Designing an antibody Fv against the cold shock domain of human Lin-28B

The surface this binder covers is a patch of beta strands and loops on the cold shock domain of human protein lin-28 homolog B, an RNA-binding protein. The strands display a tryptophan and several phenylalanines among polar side chains, while the loops contribute a mixture of charged and hydrophobic residues. Every structure and outcome described here comes from computed models of the complex, and nothing is measured.

Target sequence: RGTGHCKWFNVRMGFGFISMINREGSPLDIPVDVFVHQSKLFMEGFRSLKEGEPVEFTFKKSSKGLESIRVTGP

Starting Fv: VH: EVQLVQSGAEVKKPGSSVKVSCKASGGTFSKYESSWVRQAPGQGLEWMGAIVLLMDFINYAQKFQGRVTITADESTSTAYMELSSLRSEDTAVYYCARGTPRHDVFEYWGQGTLVTVSS VL: NFMLTQPHSVSESPGKTVTISCTRSSGSIGSGDVQWYQQRPGSAPTTVIYENNKRASGVPDRFSGSIDSSSNSASLTISGLKTEDEADYYCQSFDLSTTEFIFGGGTKLTVL

In silico complex, binder last:
């Protein structure tokens, strides 16, 4: 489980990256990028993120690196 | 630093197909958005389509739907554009262009490939 | 798709300032980022401005970009004009409704 902020999200492509700043309740010294697809956004309205938007999420390790499974707002 | 090197000029007959290659050096090929943009003689730029290999994302301009096929080979860092059913109005310089899915900008451009369609 | 309309040509003397417009035909200019490209004869385009007003690496600060919602347009402004700035300039944006990249028709800049 992690928390952080949207690093960028491209609505045209339907994906982006989260900058994870806390992992399993612990602050990270260096933020880690986590991939996010629009299908994993569990939010009201339009399924997108804005740069800097705070998020809470679960993630897994995949061939793409770290990949989000479920992303919500704070 | 990314450099894009395209295959050489081609002369084709109407009704045939052409396949242009674009080899990249530098950067991680699979993460980039590889676009194809053409320019008829004396005319402006026209986007044809794009591929992002890592995301299994392919998108074509509606004007070229059914005639254009864009593919990529990560092992050779090469993107390909094939245009079928060629007509004389397809005579143009074909560019590959590279950006990231983060931005809607074409950051790197190949040198261009002239395709001439004549009988 | 919307269209991006640019003047066919503009000209100005060295040292002066020129502005190239890019007017969007439908929908708001602000609904998609605007990029600007420079193309010299016989060469591939190169990026000048991205995300409306950000300069690409290596581009002099005399190049600037802006958007104006009241005229529904983007502008590329080149101050301190140099003869090396003589080129064709294209604006570009993305049409989310059709999922296509749209280029303006291009503007030939002549430096006299």
């Amino acid at each position: 489980r992690g928390t952080g902020h949207c690093k960028w999200f491209n609505v045209r492509m339907g994906f982006g990256f989260i900058s994870m700043i806390n992992r399993e309740g612990s602050p990270l010294d260096i933020p880690v990028d986590v991939f996010v697809h629009q299908s994993k956004l569990f939010m009201e309205g339009f399924r997108s993120l804005k740069e800097g938007e705070p998020v809470e999420f679960t993630f897994k390790k995949s061939s793409k690196g770290l990949e989000s499974i479920r992303v919500t707002g704070p | 630093e990314v450099q894009l090197v395209q295959s050489g000029a081609e002369v084709k007959k109407p009704g045939s197909s052409v396949k242009v290659s674009c080899k990249a050096s530098g950067g991680t090929f699979s993460k980039y958005e590889s676009s194809w943009v053409r320019q008829a003689p004396g005319q402006g730029l026209e986007w044809m389509g794009a591929i992002v290999l890592l995301m299994d994302f392919i998108n074509y301009a509606q004007k070229f739907q059914g005639r254009v096929t864009i593919t990529a080979d990560e092992s050779t860092s090469t993107a390909y554009m094939e245009l079928s059913s060629l007509r004389s109005e397809d005579t143009a310089v074909y560019y590959c262009a590279r950006g990231t899915p983060r931005h809607d900008v074409f950051e790197y451009w190949g040198q261009g490939t002239l395709v001439t369609v004549s009988s | 798709n919307f269209m991006l309309t640019q003047p066919h040509s503009v000209s100005e003397s060295p040292g002066k300032t020129v502005t190239i417009s890019c007017t969007r035909s439908s929908g708001s200019i602000g609904s998609g980022d605007v990029q600007w490209y420079q193309q010299r004869p016989g060469s591939a385009p190169t990026t000048v401005i991205y995300e409306n007003n950000k300069r690409a690496s290596g581009v002099p600060d005399r190049f600037s970009g802006s958007i104006d919602s009241s005229s529904n347009s983007a502008s590329l402004t080149i101050s301190g004009l140099k003869t090396e700035d003589e080129a064709d300039y294209y604006c570009q944006s993305f049409d989310l409704s059709t999922t296509e990249f749209i280029f303006g028709g291009g503007t030939k800049l002549t430096v006299l």

Binder residues carry the prefix H: for the heavy chain or L: for the light chain, and residues without a prefix belong to the target. Numbering runs sequentially along each chain and follows no antibody scheme. The site comprises K7, W8, N10, F15, F17, F35 and H37 in the strands, and V11, R12, M13, F46, E51 and K64 in the loops.

Each step makes substitutions in the best design so far, called the reference, and is judged against it. The first reference is the starting Fv, which has no reliable placement on the target.

1. H:L54F in CDR-H2, together with H:R102K in CDR-H3, is predicted to be harmless, with no real gain. One trades an aliphatic side chain for an aromatic ring, and the other keeps a positive charge while changing the group that carries it. The Fv docks uncertainly both before and after, so there are no contacts to interpret, and neither substitution is kept.

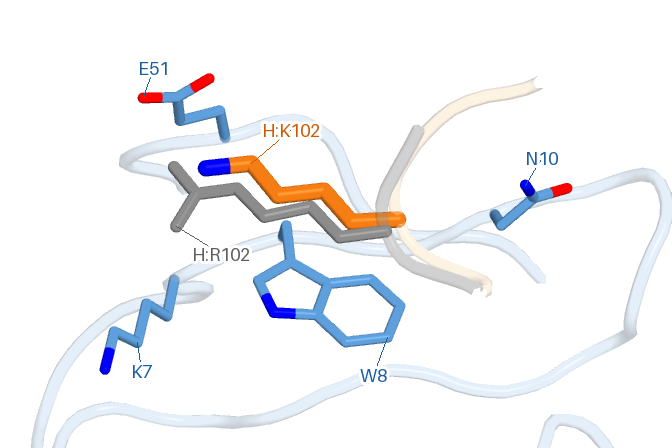
H:R102K near target K7, W8, N10 and E51, with the old side chain in gray, the new one in orange and target residues in blue. In every panel, a dashed line is a polar contact in that particular model; the discussion ignores those that don't recur across predictions.

2. Putting tryptophans side by side in CDR-H2, with H:L54W and H:M55W, makes no appreciable difference to the prediction. The binding mode remains unresolved. Although the target has exposed rings of its own, extra aromatic bulk in this loop is apparently not enough to locate the Fv on them.

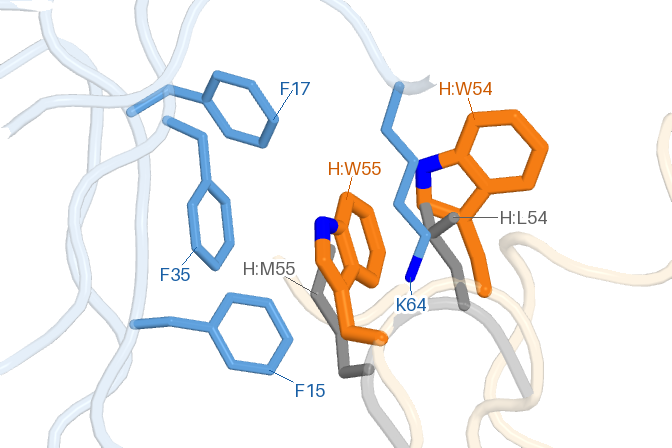
H:L54W and H:M55W with target F15, F17, F35 and K64.

3. L:T99G in CDR-L3 comes out neutral in the prediction. Glycine removes a small polar side chain and generally gives a loop more freedom. With neither version settling on the target, the effect on contacts is unknown, and the threonine stays.

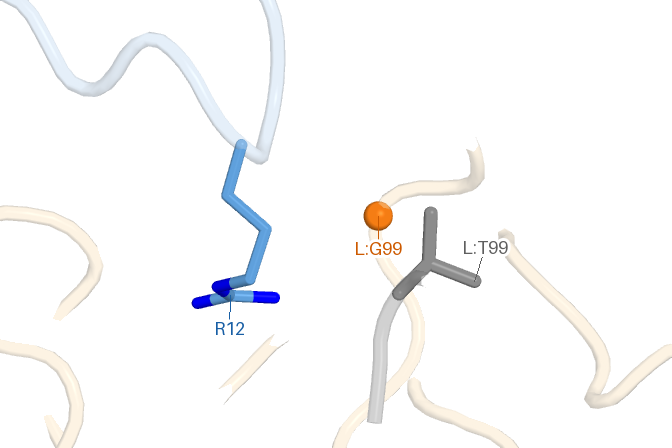
L:T99G shown with target R12.

4. The pair H:E33M in CDR-H1 and H:M55A in CDR-H2 is predicted to be neither helpful nor harmful. It removes a negative charge from one loop and shortens a hydrophobic side chain in the other, and it is not retained. A tie between designs that both dock uncertainly says little about what these residues might do in a formed interface.

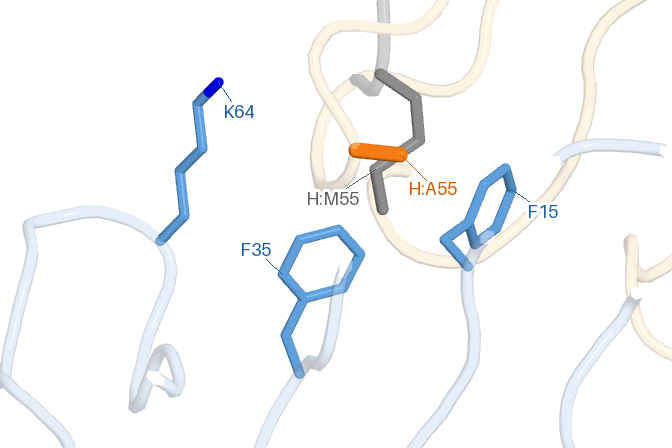
H:M55A with target F15, F35 and K64.

5. Combining H:L54F with H:P101M in CDR-H3 is predicted to be helpful, and this design becomes the reference. The Fv now has a credible placement. H:F54 lies against F17, F35 and K64, a sensible setting for a ring, since lysine also offers a stretch of hydrocarbon. H:M101 rests on F15, and its backbone hydrogen-bonds to N10. Replacing proline frees the backbone and restores an amide hydrogen, which may help the loop meet N10. The credit belongs to the pair, though, because neither substitution is tested alone.

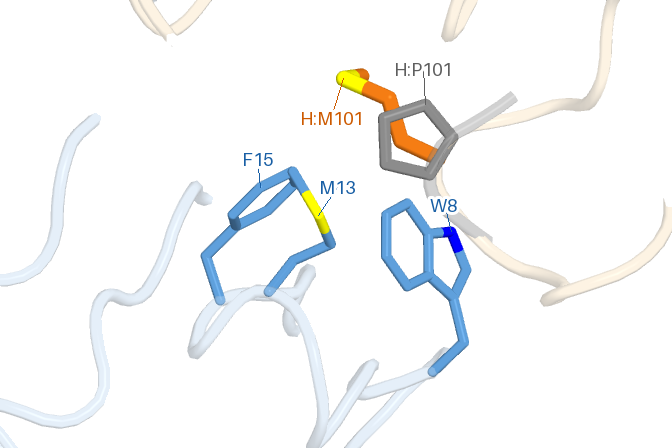
H:P101M with target W8, M13 and F15.

6. H:M101R is predicted to be harmful. Methionine provides packing against F15 alongside the backbone bond to N10, whereas the arginine variant has no dependable placement. A plausible reading is that a long cationic side chain is a poor replacement at this hydrophobic spot, though no specific clash can be identified.

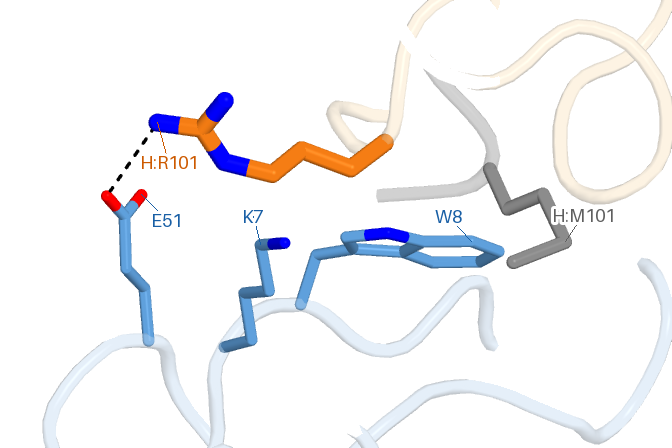
H:M101R with target K7, W8 and E51, the old binder superposed on the new pose.

7. Tyrosine at the same position, H:M101Y, is predicted to be harmless, though it does not displace the reference. An aromatic ring could in principle stand in for methionine against F15. However, the docking becomes uncertain, so the contacts cannot explain the tie or show whether the bond to N10 survives.

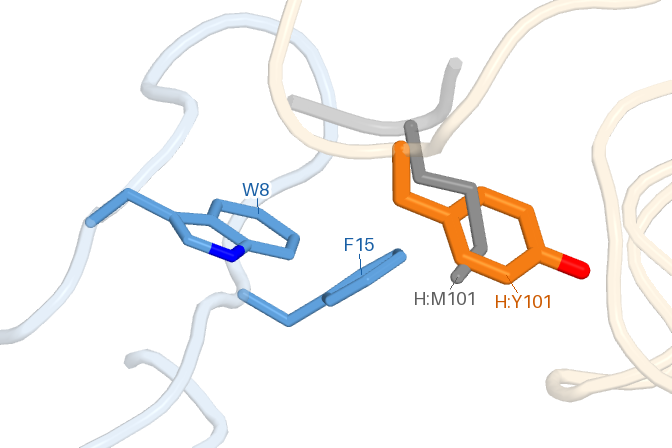
H:M101Y with target W8 and F15.

8. H:M101D together with L:F94V in CDR-L3 leaves the prediction essentially unchanged. H:D101 touches W8 in place of the methionine's contacts with F15 and N10, and L:V94 still lies against R12, as the phenylalanine does. Elsewhere, H:K31 gains packing against F17 and a salt bridge to target D33, while H:V52 meets F15. These new contacts may offset the lost ones in a rearranged interface. Neither substitution is carried forward.

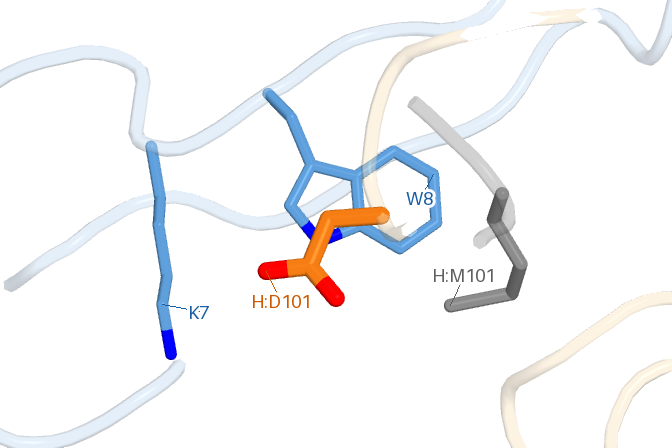
H:M101D with target K7 and W8, the old binder overlaid on the new pose.

9. The prediction for H:F54K is harmful. The ring that sits against F17, F35 and K64 gives way to a flexible, charged side chain, and the Fv no longer docks convincingly. Lysine probably covers the target's phenylalanines less well, and it would also bring a positive charge toward K64.

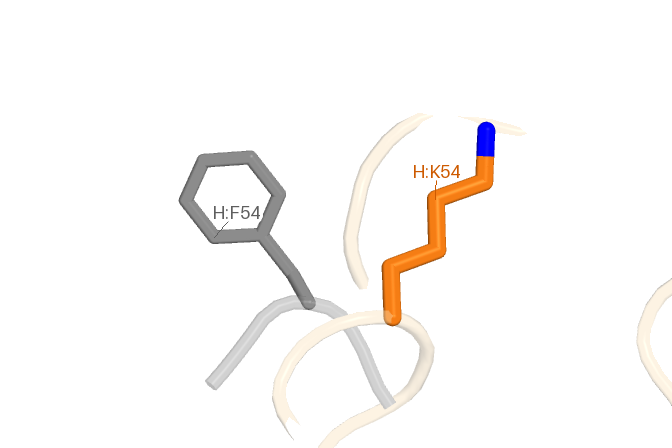
H:F54K, with the old binder superposed on the new pose and no target residue near enough to draw.

10. On its own, H:M101D is predicted to be harmful. The methionine that covers F15 is gone, and no reliable arrangement emerges, perhaps because a carboxylate is costly to bury beside aromatic rings. This design differs from that of step 8 only at L:94, so the valine there appears to compensate when aspartate is present. A neutral pair can thus conceal a damaging single substitution.

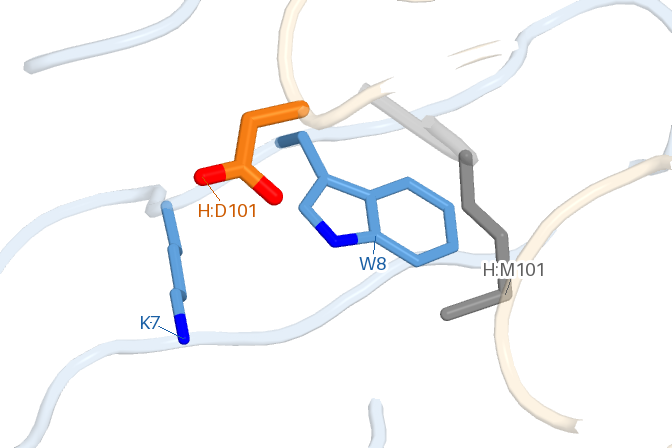
H:M101D beside target K7 and W8, with the old binder fitted onto the new pose.

11. H:H103S in CDR-H3 is predicted to be slightly harmful. The histidine only grazes N10 and R12, yet with serine the placement becomes doubtful. Such marginal contacts do not explain the result well. The histidine, which stays, may help to shape the loop.

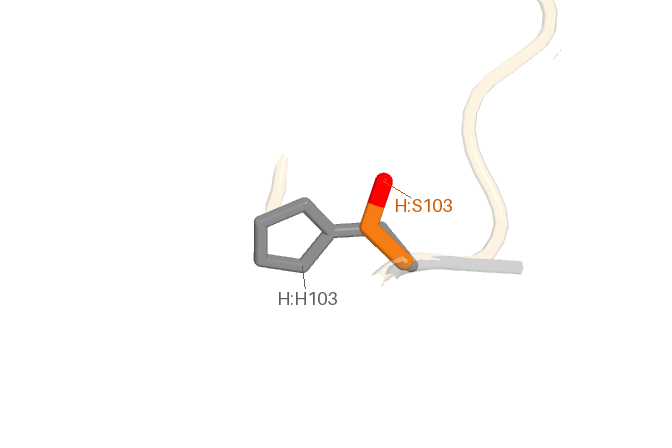
H:H103S, with no target residue close enough to be shown.

12. Tested alone, H:R102K is harmless in the prediction but brings no advantage. Arginine lies against W8 and forms a salt bridge with E51. Lysine keeps the W8 contact and loses the bridge, while H:M101 picks up a contact with W8. Either that extra packing compensates or the bridge contributes little, as is often true of ion pairs near solvent. The reference keeps arginine.

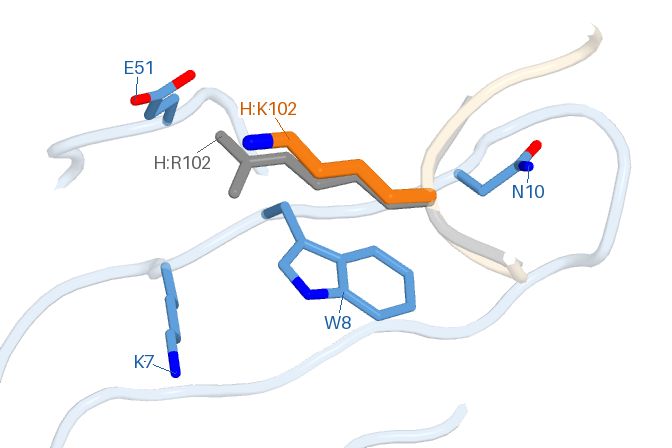
H:R102K with target K7, W8, N10 and E51.

13. H:D104N in CDR-H3 is predicted to be helpful and joins H:L54F and H:P101M in the reference. Aspartate hydrogen-bonds to N10 and both packs against R12 and forms a salt bridge with it. Asparagine preserves the N10 bond and the packing, and replaces the bridge with a hydrogen bond to R12. The amide is nearly the same shape as the carboxylate, can donate as well as accept hydrogen bonds, and costs less to remove from water. Those properties may outweigh the lost charge pairing.

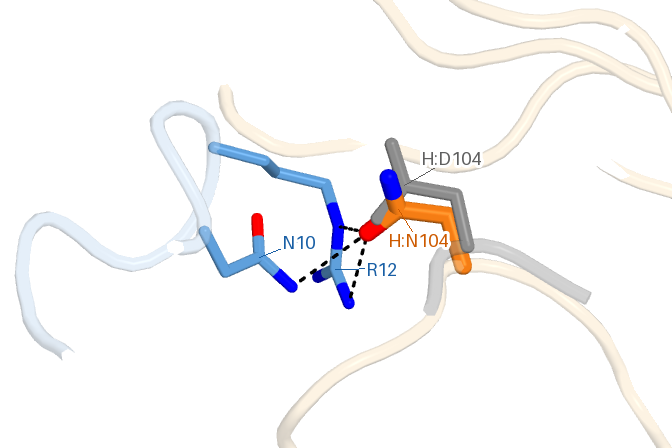
H:D104N with target N10 and R12.

14. Together, H:V52S in CDR-H2 and H:R102W are predicted to be very harmful. In the reference, H:V52 just brushes M13, while H:R102 lies on W8, pairs with E51 and makes a backbone hydrogen bond to N10. The variant has no trustworthy placement. Exchanging the well-connected arginine for a bulky neutral ring looks the likelier cause, but the valine could be supporting its own loop, and this step cannot separate the effects.

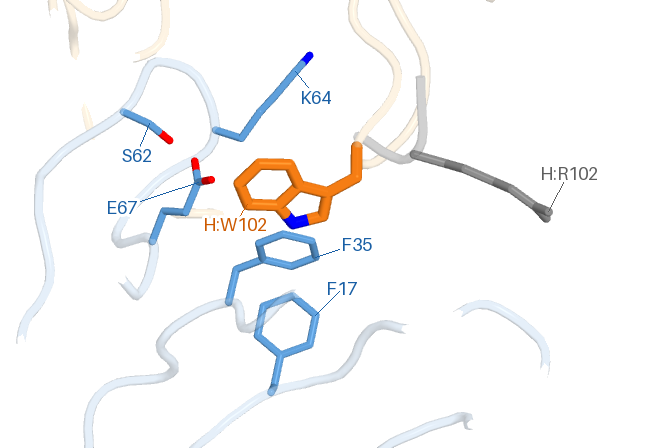
H:R102W with target F17, F35, S62, K64 and E67, the old binder overlaid on the new pose.

15. L:F101D in CDR-L3 has a strongly harmful predicted effect. This light-chain phenylalanine packs against R12, and with aspartate the Fv loses its defined position. An acid might seem a natural partner for arginine, but a salt bridge needs suitable reach and geometry. The ring probably supplies a broad surface for R12 that a short carboxylate cannot, and it may also support the antibody's own packing.

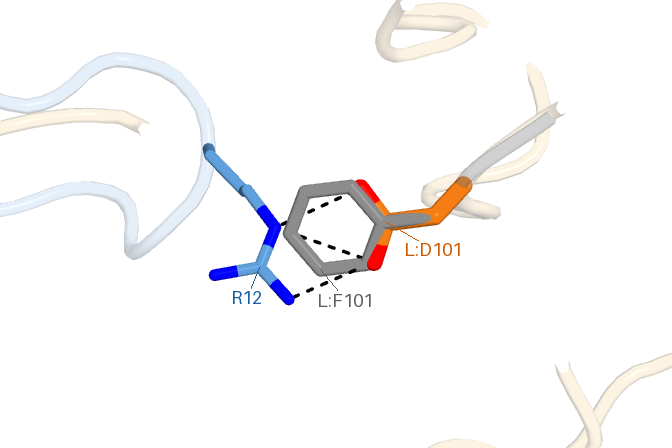
L:F101D with target R12, the old binder superposed on the new pose.

16. H:M101H is predicted to be severely harmful. The F15 packing and N10 backbone bond seen with methionine can no longer be assigned, because the docking is unreliable. Since tyrosine is tolerated in step 7, albeit in an earlier reference, a ring as such is unlikely to be the problem. Histidine may offer too little hydrophobic surface for this spot.

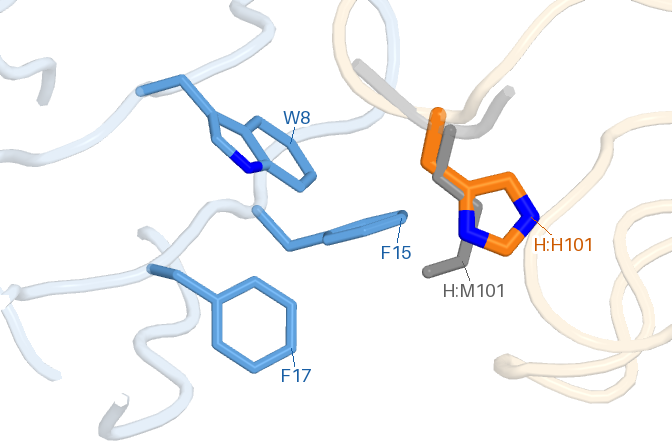
H:M101H with target W8, F15 and F17.

17. With L:F94Q, the predicted effect is very harmful. Another ring that lies against R12 is replaced by a polar side chain, and the model again finds no convincing arrangement. Valine retains the R12 contact in step 8, in a different background, so the requirement here may be nonpolar surface more than aromaticity.

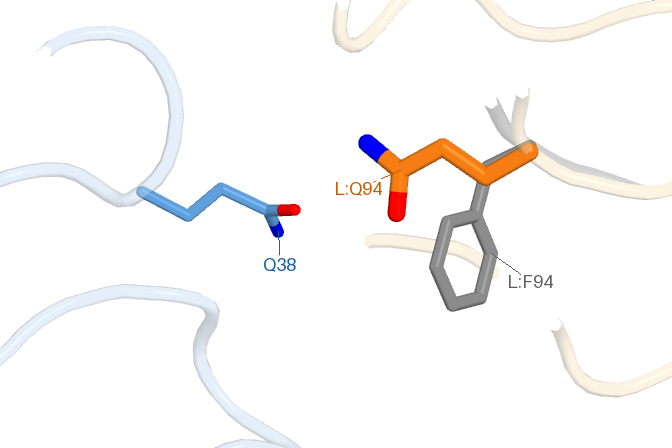
L:F94Q with target Q38, the old binder fitted onto the new pose.

18. H:M101I is predicted to be helpful and is adopted into the reference. Isoleucine keeps the F15 packing and the backbone bond to N10, and it also reaches W8. In the light chain, L:T99 gains a backbone hydrogen bond to R12. A branched hydrophobic side chain has fewer conformations than methionine, so it may fit against the target's rings more snugly and steady the loop.

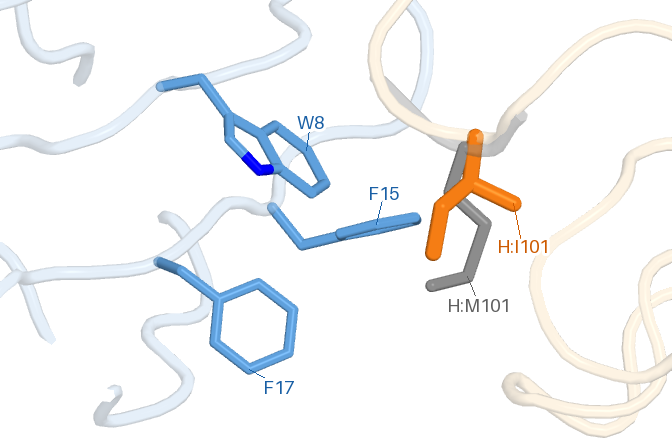
H:M101I with target W8, F15 and F17.

19. H:R102K, now alongside H:I101 and H:N104, is predicted to be harmless, and the reference is unchanged. As in step 12, lysine stays against W8 and gives up the salt bridge to E51. No new contact appears elsewhere this time, which strengthens the inference that the bridge is dispensable.

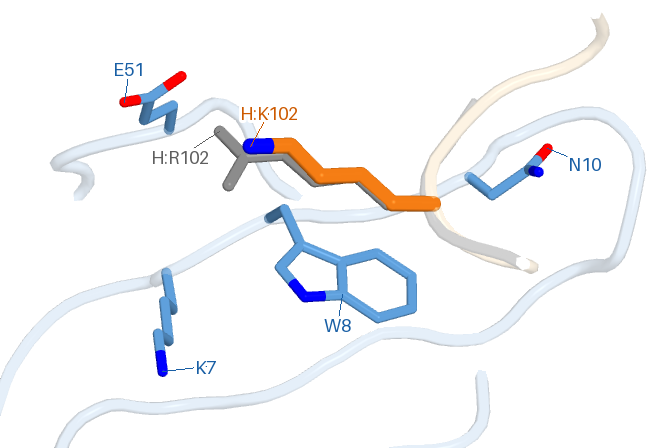
H:R102K shown with target K7, W8, N10 and E51.

The best design overall is the one from step 18, which carries H:L54F, H:P101I and H:D104N. It is predicted to be far better than the starting Fv, although its modelled interface is only moderately certain, and whether it really binds is unknown.

Final Fv: VH: EVQLVQSGAEVKKPGSSVKVSCKASGGTFSKYESSWVRQAPGQGLEWMGAIVLFMDFINYAQKFQGRVTITADESTSTAYMELSSLRSEDTAVYYCARGTIRHNVFEYWGQGTLVTVSS VL: NFMLTQPHSVSESPGKTVTISCTRSSGSIGSGDVQWYQQRPGSAPTTVIYENNKRASGVPDRFSGSIDSSSNSASLTISGLKTEDEADYYCQSFDLSTTEFIFGGGTKLTVL

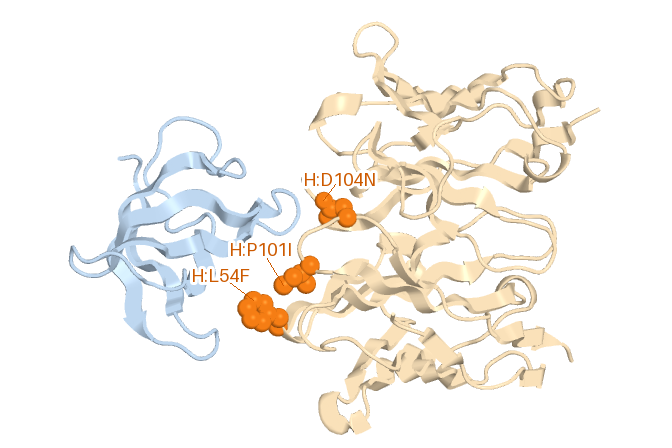
The whole final complex, with the target in pale blue, the binder in pale orange and the side chains that differ from the start as orange spheres.

For this target, the predictions favor hydrophobic cover over the exposed aromatic residues. At H:54 that means a phenylalanine against F17, F35 and K64. Beside it, H:M55 meets F15, F35 and K64, and H:F57 meets M13, though neither is tested on its own. At H:101 the preferred residue is isoleucine, with its side chain on W8 and F15 and its backbone bonded to N10. Methionine serves less well, and tyrosine roughly matches methionine with a less certain structure. At H:102, either arginine or lysine can lie against W8, and pairing with E51 appears optional.

Around R12, the predictions favor nonpolar packing combined with neutral hydrogen bonds. L:F94 and L:F101 supply the rings, L:T99 adds packing and a backbone bond, and asparagine at H:104 links R12 with N10. H:E33 forms a salt bridge to R12 in the final model, but its contribution is never isolated.

The substitutions to avoid, on these predictions, are those that put charged or strongly polar groups at the packing positions: lysine at H:54, arginine, aspartate or histidine at H:101, glutamine at L:94 and aspartate at L:101. Serine at H:52 combined with tryptophan at H:102 is also strongly disfavored, and histidine is slightly preferred to serine at H:103.